The target was a DUF192 domain-containing protein from a viral metagenome, and the sequence used may be just one domain of it. Its binding site lay along a strand at the C-terminus and extended onto neighboring strands and loops.

Target sequence: MSAVKDGDKYTLRVGKGSRTTFQVKLAVSDEVKIRGLSGRRHMPWNEGLLFLYDSMAVQSMWMVDMMFALDIVWLNDWFEIVHITYNTPPCTTKPNCVSYDSKYKVKYAIEMNAGAAEDHGFTIGKTLYVII

The starting design was a 78-residue minibinder: MRATLTLIDVLSGLNLSAEDVEKIAELIGRIILETGIDPLNVETDDQPLNLRYDRERGVVEIRSERTGATNIYEVRVQ

A model of the two together, with the target as the first chain:
Amino acid sequence: MSAVKDGDKYTLRVGKGSRTTFQVKLAVSDEVKIRGLSGRRHMPWNEGLLFLYDSMAVQSMWMVDMMFALDIVWLNDWFEIVHITYNTPPCTTKPNCVSYDSKYKVKYAIEMNAGAAEDHGFTIGKTLYVII
Amino acid sequence: MRATLTLIDVLSGLNLSAEDVEKIAELIGRIILETGIDPLNVETDDQPLNLRYDRERGVVEIRSERTGATNIYEVRVQ
């Protein structure tokens, strides 16, 4: 369909040697990255949205028009977890929504249900692997 | 993008099945070339691999995390 593969789904292993896996859909285009999960009523507990940024930089997200709370797992360019933002509440007051930053330079981020990061063993220092 | 891999060098013998090579080629075409993700960590049934793509030379280095064994492939885009 599109040359850019927004929405393509991959399974990640959460940590070397771990038995824990997590599913992600890709957010590659600017449109999808800006929209994120806004307006969605729910998503599966074991599924998240993987954001791919153009370069390593401190990134920010806000929760405008979200309908449920999120955990955000921030990753460097080797898919290593460098920061996690837990339990970001939805925001409906667009111009006044709080931004949550990555604290460190990152290349990727995963948005997931609040609580899912802990439940699936996402911890700072772990590296993620695409399972084929 | 579709990519195919042709083995061009072996630094320390990495034994990949034809099926795994095809899956890796698909990841290179759909992820690395289209999105700019690089390097990429990949897990096969046998071992975790690190992929590093050299855009100037059009080659991918595939290294086993377990053993350090490394193959270098020419990447052709279809």

The binder's second strand paired with the target's C-terminal strand, through backbone hydrogen bonds from binder N41 and E43 to target V130 and I132. The binder's first helix rested against target D8, Y10, V130 and I132, and the following loop reached target L52, K107 and Y108. Each variant was compared with the parent sequence, meaning the best design up to that point. All structures and outcomes here came from a structural model, so they are plausible predictions that no experiment has checked.

## Variant 1: R30E and E43L

The binder changes R30E and E43L were together computed to be unfavorable. In the parent sequence, R30 on the first helix formed a salt bridge with target D8, and E43 on the second strand formed one with target R13. The variant could not be placed reliably on the target. Both charge pairs were presumably lost, although their separate costs could not be told apart.

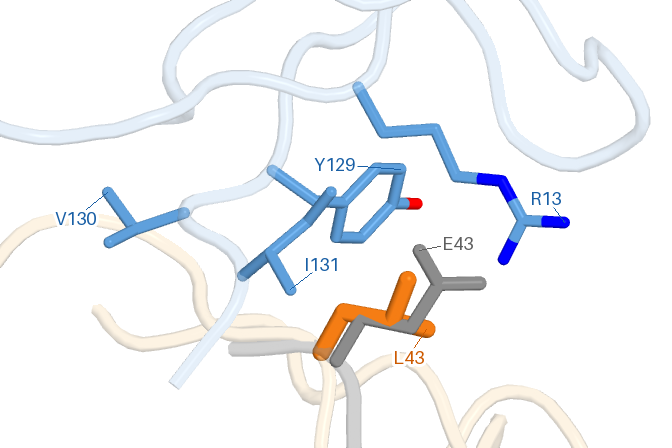
E43L is shown near target R13, Y129, V130 and I131, with the old side chain in gray, the new one in orange and target residues in blue. In every panel, a dashed line is a polar contact in that particular model; the text goes by what most predictions agree on, which may be fewer bonds.

## Variant 2: D20W and L40V

With D20W and L40V, the binder was less likely to bind, by the model. D20 on the first helix had only grazed target I132, and L40 on the second strand had only grazed target V130. No dependable arrangement of the complex emerged, and such faint contacts did not explain the loss or identify the change responsible.

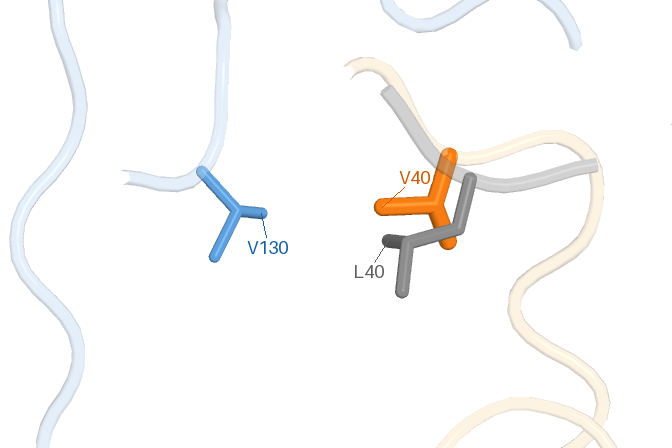
L40V is shown beside target V130.

## Variant 3: E43D

On its own, E43D was computed to be unfavorable. Glutamate had lain against target R13 and paired with its charge, while its backbone bonded to target V130 and I132. Aspartate keeps the charge but is one methylene shorter. The model gave no trustworthy complex, so perhaps the starting interface was too marginal to accommodate the shorter reach.

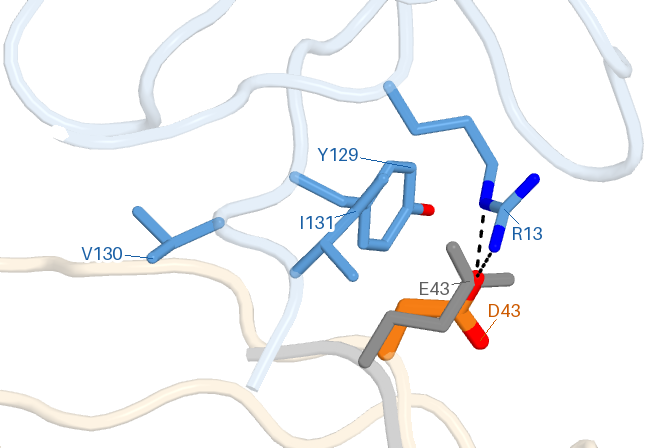
E43D is shown near target R13, Y129, V130 and I131.

## Variant 4: N41P

The second-strand change N41P made the binder more likely to bind, by the model. Asparagine had hydrogen-bonded to the backbone of target W78 and L128. Proline gave up those bonds and nestled against target F79 and T127, keeping the contact with Y129 and the backbone bond to V130. Its compact, nonpolar ring probably suited these partly aromatic surroundings.

Elsewhere, binder I24 gained a contact with target I132, binder I31 shifted from target Y10 to L26, and binder N50 and R52 left target W78. N41P was carried forward.

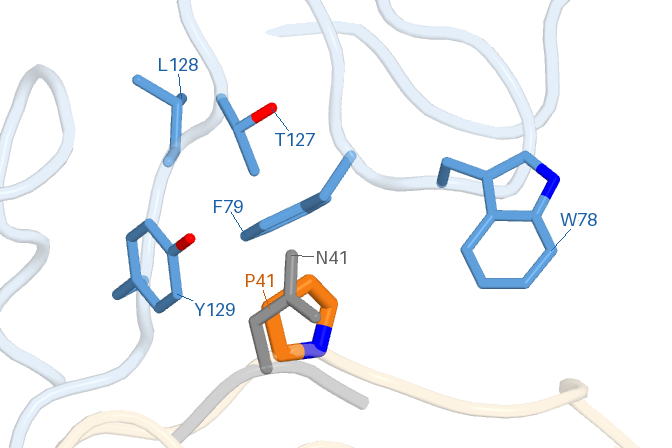
N41P is shown among target W78, F79, T127, L128 and Y129.

## Variant 5: P41F and E43D

Combining P41F with E43D was computed to be strongly unfavorable. In the parent sequence, P41 sat against target F79, T127 and Y129, and E43 against target R13 and I131, and both took part in the strand pairing. The variant's position on the target was uncertain. Phenylalanine may have been too large for the space proline filled, but the shortened acid could also have contributed.

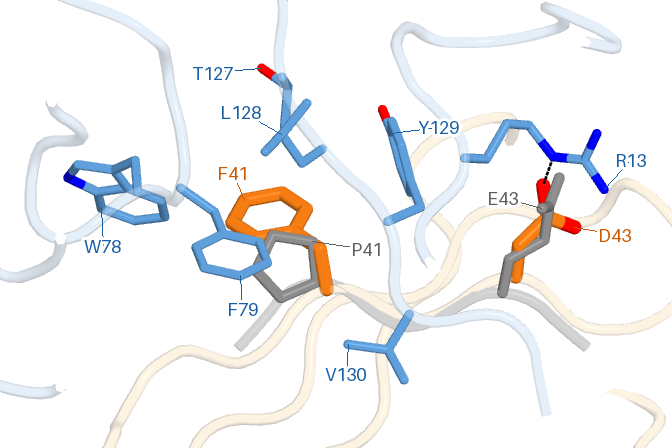
P41F and E43D are shown with target R13, W78, F79, T127, Y129 and V130.

## Variant 6: P39I

After the change P39I, the model rated the binder much more likely to bind. By this stage P39, on the second strand, was only brushing target D77 and Y108. Isoleucine instead lay against target W78. A branched hydrophobic side chain can cover an indole ring and favors strand geometry, and either property may have helped.

On the helix, binder I31 regained target Y10 and binder E34 met target K5, although binder R30 also came near the like charge of K5. P39I joined the parent sequence.

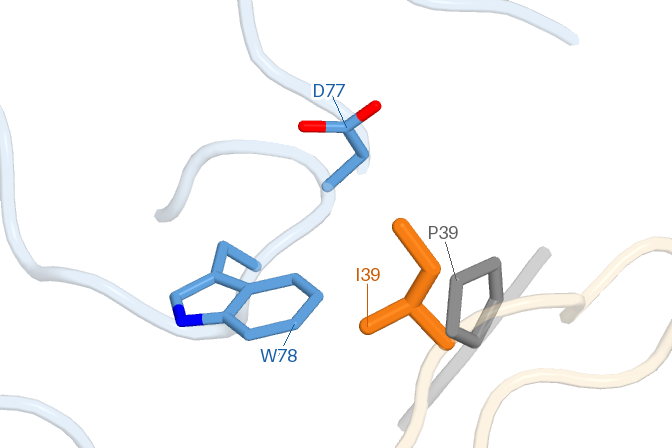
P39I is shown beside target D77 and W78.

## Variant 7: E34D

The helix change E34D left the computed likelihood of binding about the same. Glutamate had both leaned on target K5 and formed a salt bridge with it, whereas aspartate kept only the bridge. Binder R30 moved away from K5, and binder V42 lost its contact with target I132. Either length of acid seemed to serve, and E34 was retained.

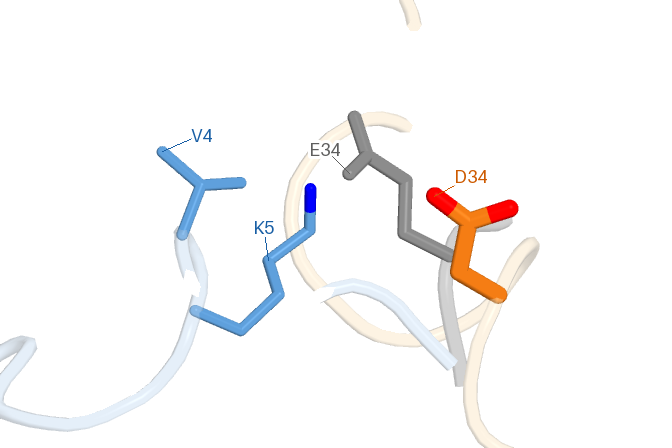
E34D is shown near target V4 and K5.

## Variant 8: L11Q and I31L

Together, L11Q and I31L were computed to be favorable. Position 11, on the first strand, had no lasting contact with the target as either residue. At position 31, leucine lay against target Y10 as isoleucine had. Binder I37 gained target F79, while binder T35 lost target M1. Leucine's different branching may have seated the helix better, but neither change was tested alone. Both were carried forward.

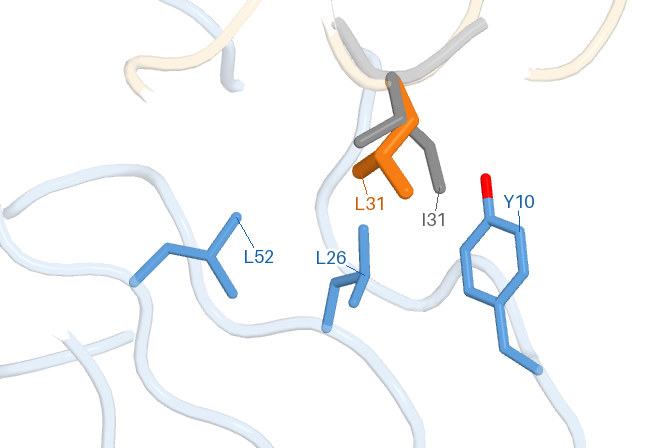
I31L is shown with target Y10, L26 and L52.

## Variant 9: L40Y

The variant carrying L40Y was far less likely to bind, by the model. In the parent sequence, L40 now fitted against target F79 and V130, and with tyrosine there the model found no convincing complex. A rigid aromatic ring was probably too bulky for this hydrophobic spot beside the paired strands.

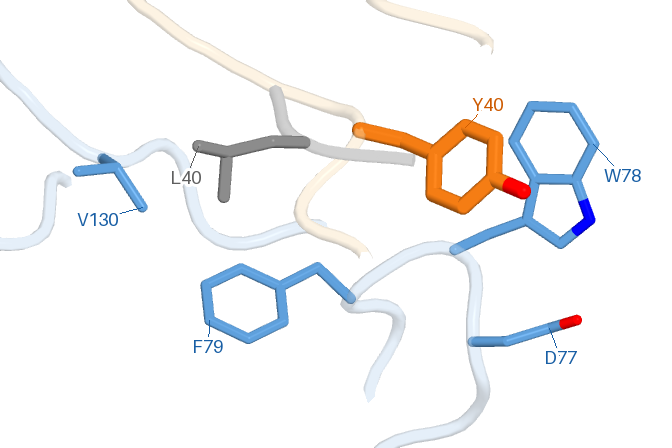
L40Y is shown with target D77, W78, F79 and V130.

## Variant 10: E43D

Introduced into the current parent sequence, E43D was computed to be roughly neutral. Aspartate preserved the salt bridge with target R13 and the backbone bonds to V130 and I132, and it also touched I131. Binder D46 formed a new salt bridge with R13 as well.

The same change had hurt the starting design, which suggested that an interface better supported elsewhere could absorb the shorter side chain. With no clear gain, E43 stayed.

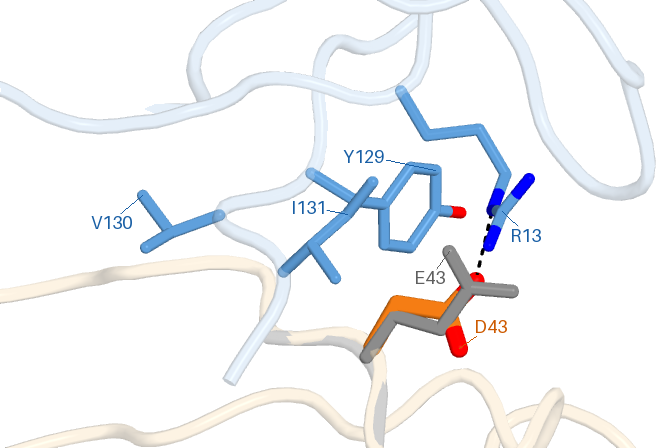
E43D is shown alongside target R13, Y129, V130 and I131.

## Variant 11: L27A

Trimming the helix residue L27 to alanine, L27A, made little difference to predicted binding. Leucine had contacted target Y10 and V130, while alanine touched I132 instead. Binder R30 lost its hydrogen bond to the backbone of target K5, along with its closeness to that positive charge, and binder L40 lost target V130. A large side chain was apparently dispensable here, though the parent sequence kept L27.

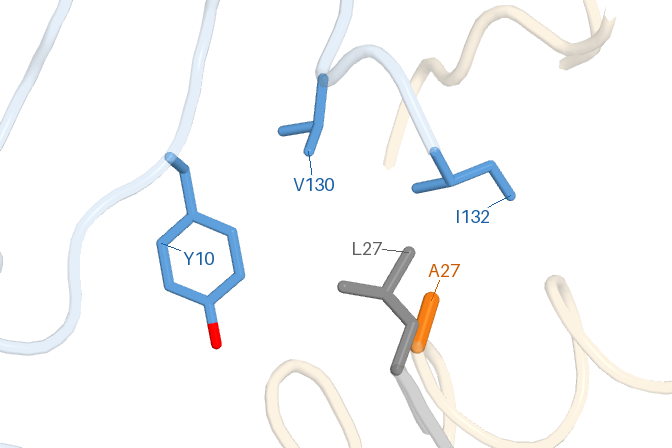
L27A is shown with target Y10, V130 and I132.

## Variant 12: L31Q

The change L31Q was computed to be highly unfavorable. Glutamine still lay against target Y10, as leucine had, and added hydrogen bonds to D8 and Y10. However, binder L27 lost target V130, binder G36 lost its backbone hydrogen bond to target K107, and binder I37 lost target F79. The new bonds probably could not repay the cost of placing a polar amide in a nonpolar contact and unsettling the adjacent loop.

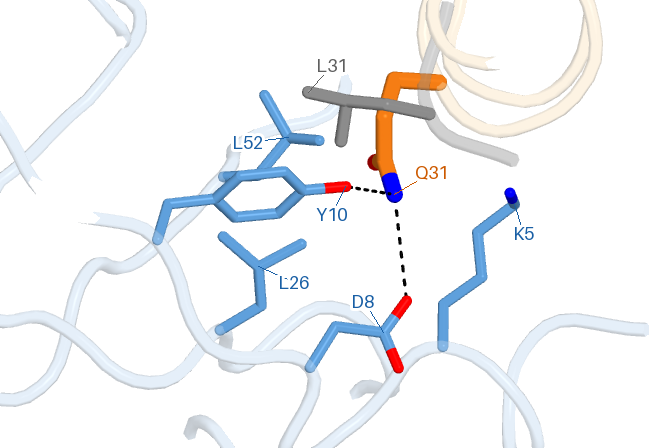
L31Q is shown among target K5, D8, Y10, L26 and L52.

## Variant 13: L49V

With L49V, the binder was about as likely to bind as before, by the model. Leucine, on the third strand, had made only glancing contact with target Y129, and valine made no persistent contact at all. The position seemed peripheral, and the change was not adopted.

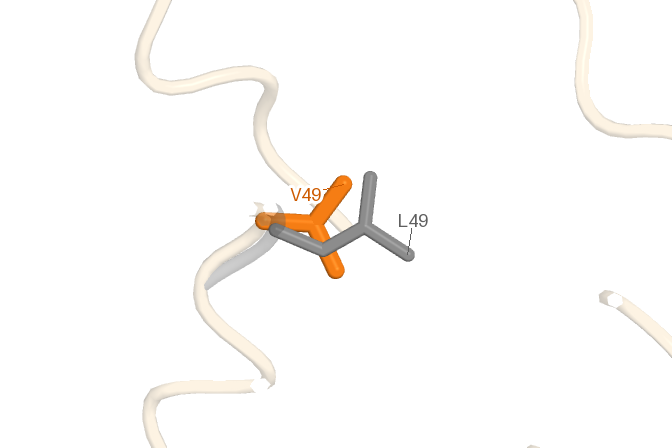
L49V is shown with no target residue near enough to be drawn.

## Variant 14: K23A

The computed effect of K23A was negligible. Lysine on the first helix had rested against target I132, and alanine did the same. The contact probably needed only the base of the side chain, with little contribution from its charged tip. The parent sequence was unchanged.

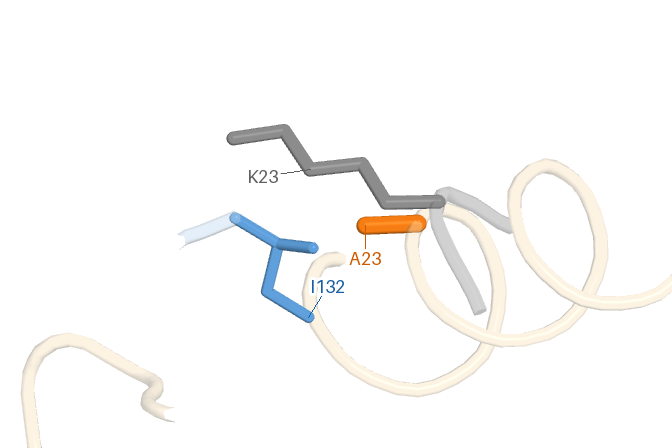
K23A is shown beside target I132.

## Variant 15: P41D

By the model, P41D made the binder much less likely to bind. Aspartate kept the backbone bond to target V130 and the contact with Y129, but lost proline's contacts with F79 and T127. Binder L27 also parted from target V130. Strand pairing alone was evidently not enough, and a carboxylate with no charge partner was probably costly in this setting.

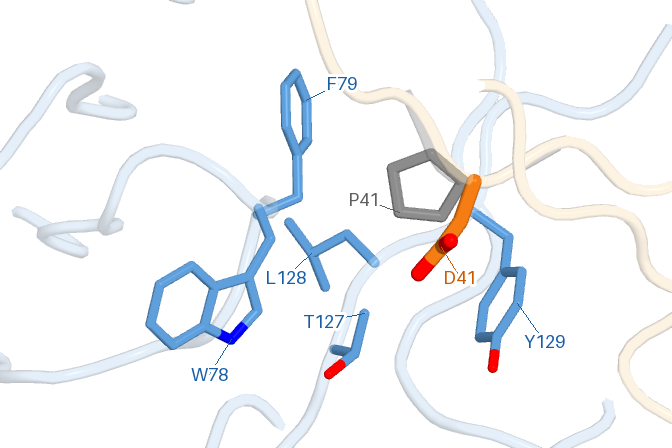
P41D is shown among target W78, F79, T127, L128 and Y129.

## Variant 16: I37L and E65Q

The two loop changes I37L and E65Q were computed to be strongly unfavorable as a pair. Isoleucine had touched target L52, F79 and Y108, but leucine reached only Y108. Glutamine at position 65 kept its hydrogen bond and packing with target Y129 but, being neutral, lost the salt bridge to K16. Binder R30 and E34 also lost contacts with target K5. Poorer hydrophobic fit, the missing charge pair or both could have been responsible.

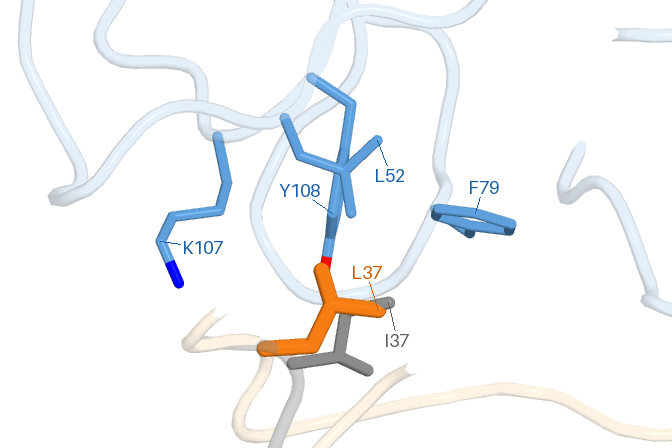
I37L is shown with target L52, F79, K107 and Y108.

## Variant 17: L40F and L49V

A binder bearing L40F and L49V was far less likely to bind, according to the model. Phenylalanine still contacted target F79 and V130, and valine again gave up the faint contact with Y129. Binder R30 and G36 lost their backbone hydrogen bonds with target K5 and K107, and binder I37 lost target F79.

Because L49V alone had been neutral in the same parent sequence, L40F was the probable cause. As with tyrosine, the ring may have crowded the interface.

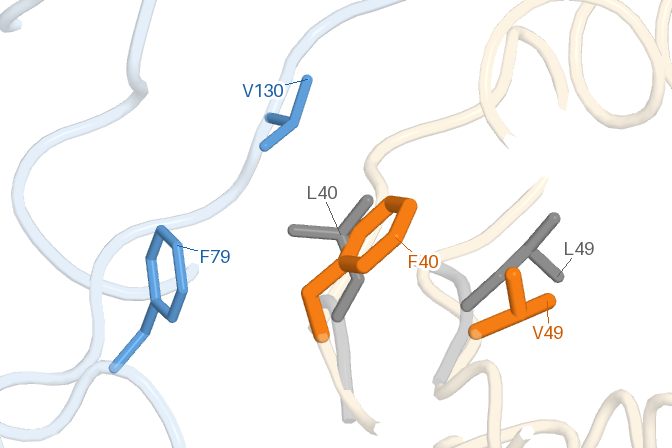
L40F and L49V are shown with target F79 and V130.

## The best design and its lessons

The best design was variant 8, which differed from the start by L11Q, I31L, P39I and N41P. It was much more likely to bind than the starting design, by the model, and its interface was predicted with confidence.

Final sequence: MRATLTLIDVQSGLNLSAEDVEKIAELIGRLILETGIDILPVETDDQPLNLRYDRERGVVEIRSERTGATNIYEVRVQ

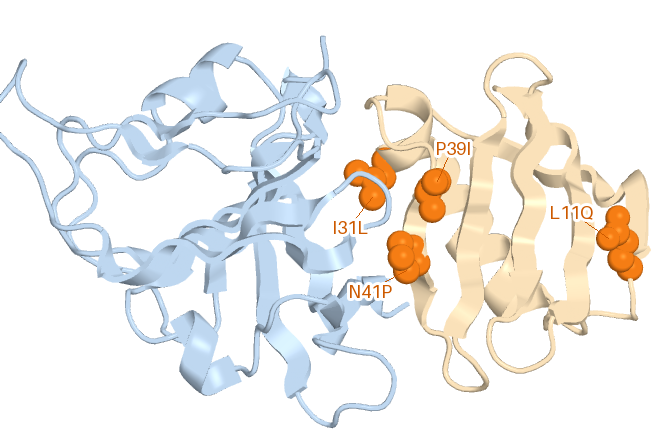
The whole final complex is shown with the target in pale blue, the binder in pale orange and the side chains that differ from the start as orange spheres.

The predictions favored a binder strand paired with target V130 and I132 and furnished with nonpolar side chains of the proper size: isoleucine at position 39 against target W78, leucine at 40 against F79 and V130, and proline at 41 against F79, T127 and Y129. They also favored an aliphatic residue at binder position 31 against target Y10, and an acid at 43 facing target R13, with glutamate the safer choice across backgrounds.

Binder I37 against target L52, F79 and Y108, and the salt bridges from binder R30 to target D8 and binder E65 to target K16, seemed worth preserving, although each was only altered alongside another change. Binder positions 23, 27 and 49 tolerated smaller side chains, and 34 accepted either acid. The choices to avoid, by the model, were aromatic rings at position 40, aspartate and possibly phenylalanine at 41, and a polar amide at 31, even one that added hydrogen bonds.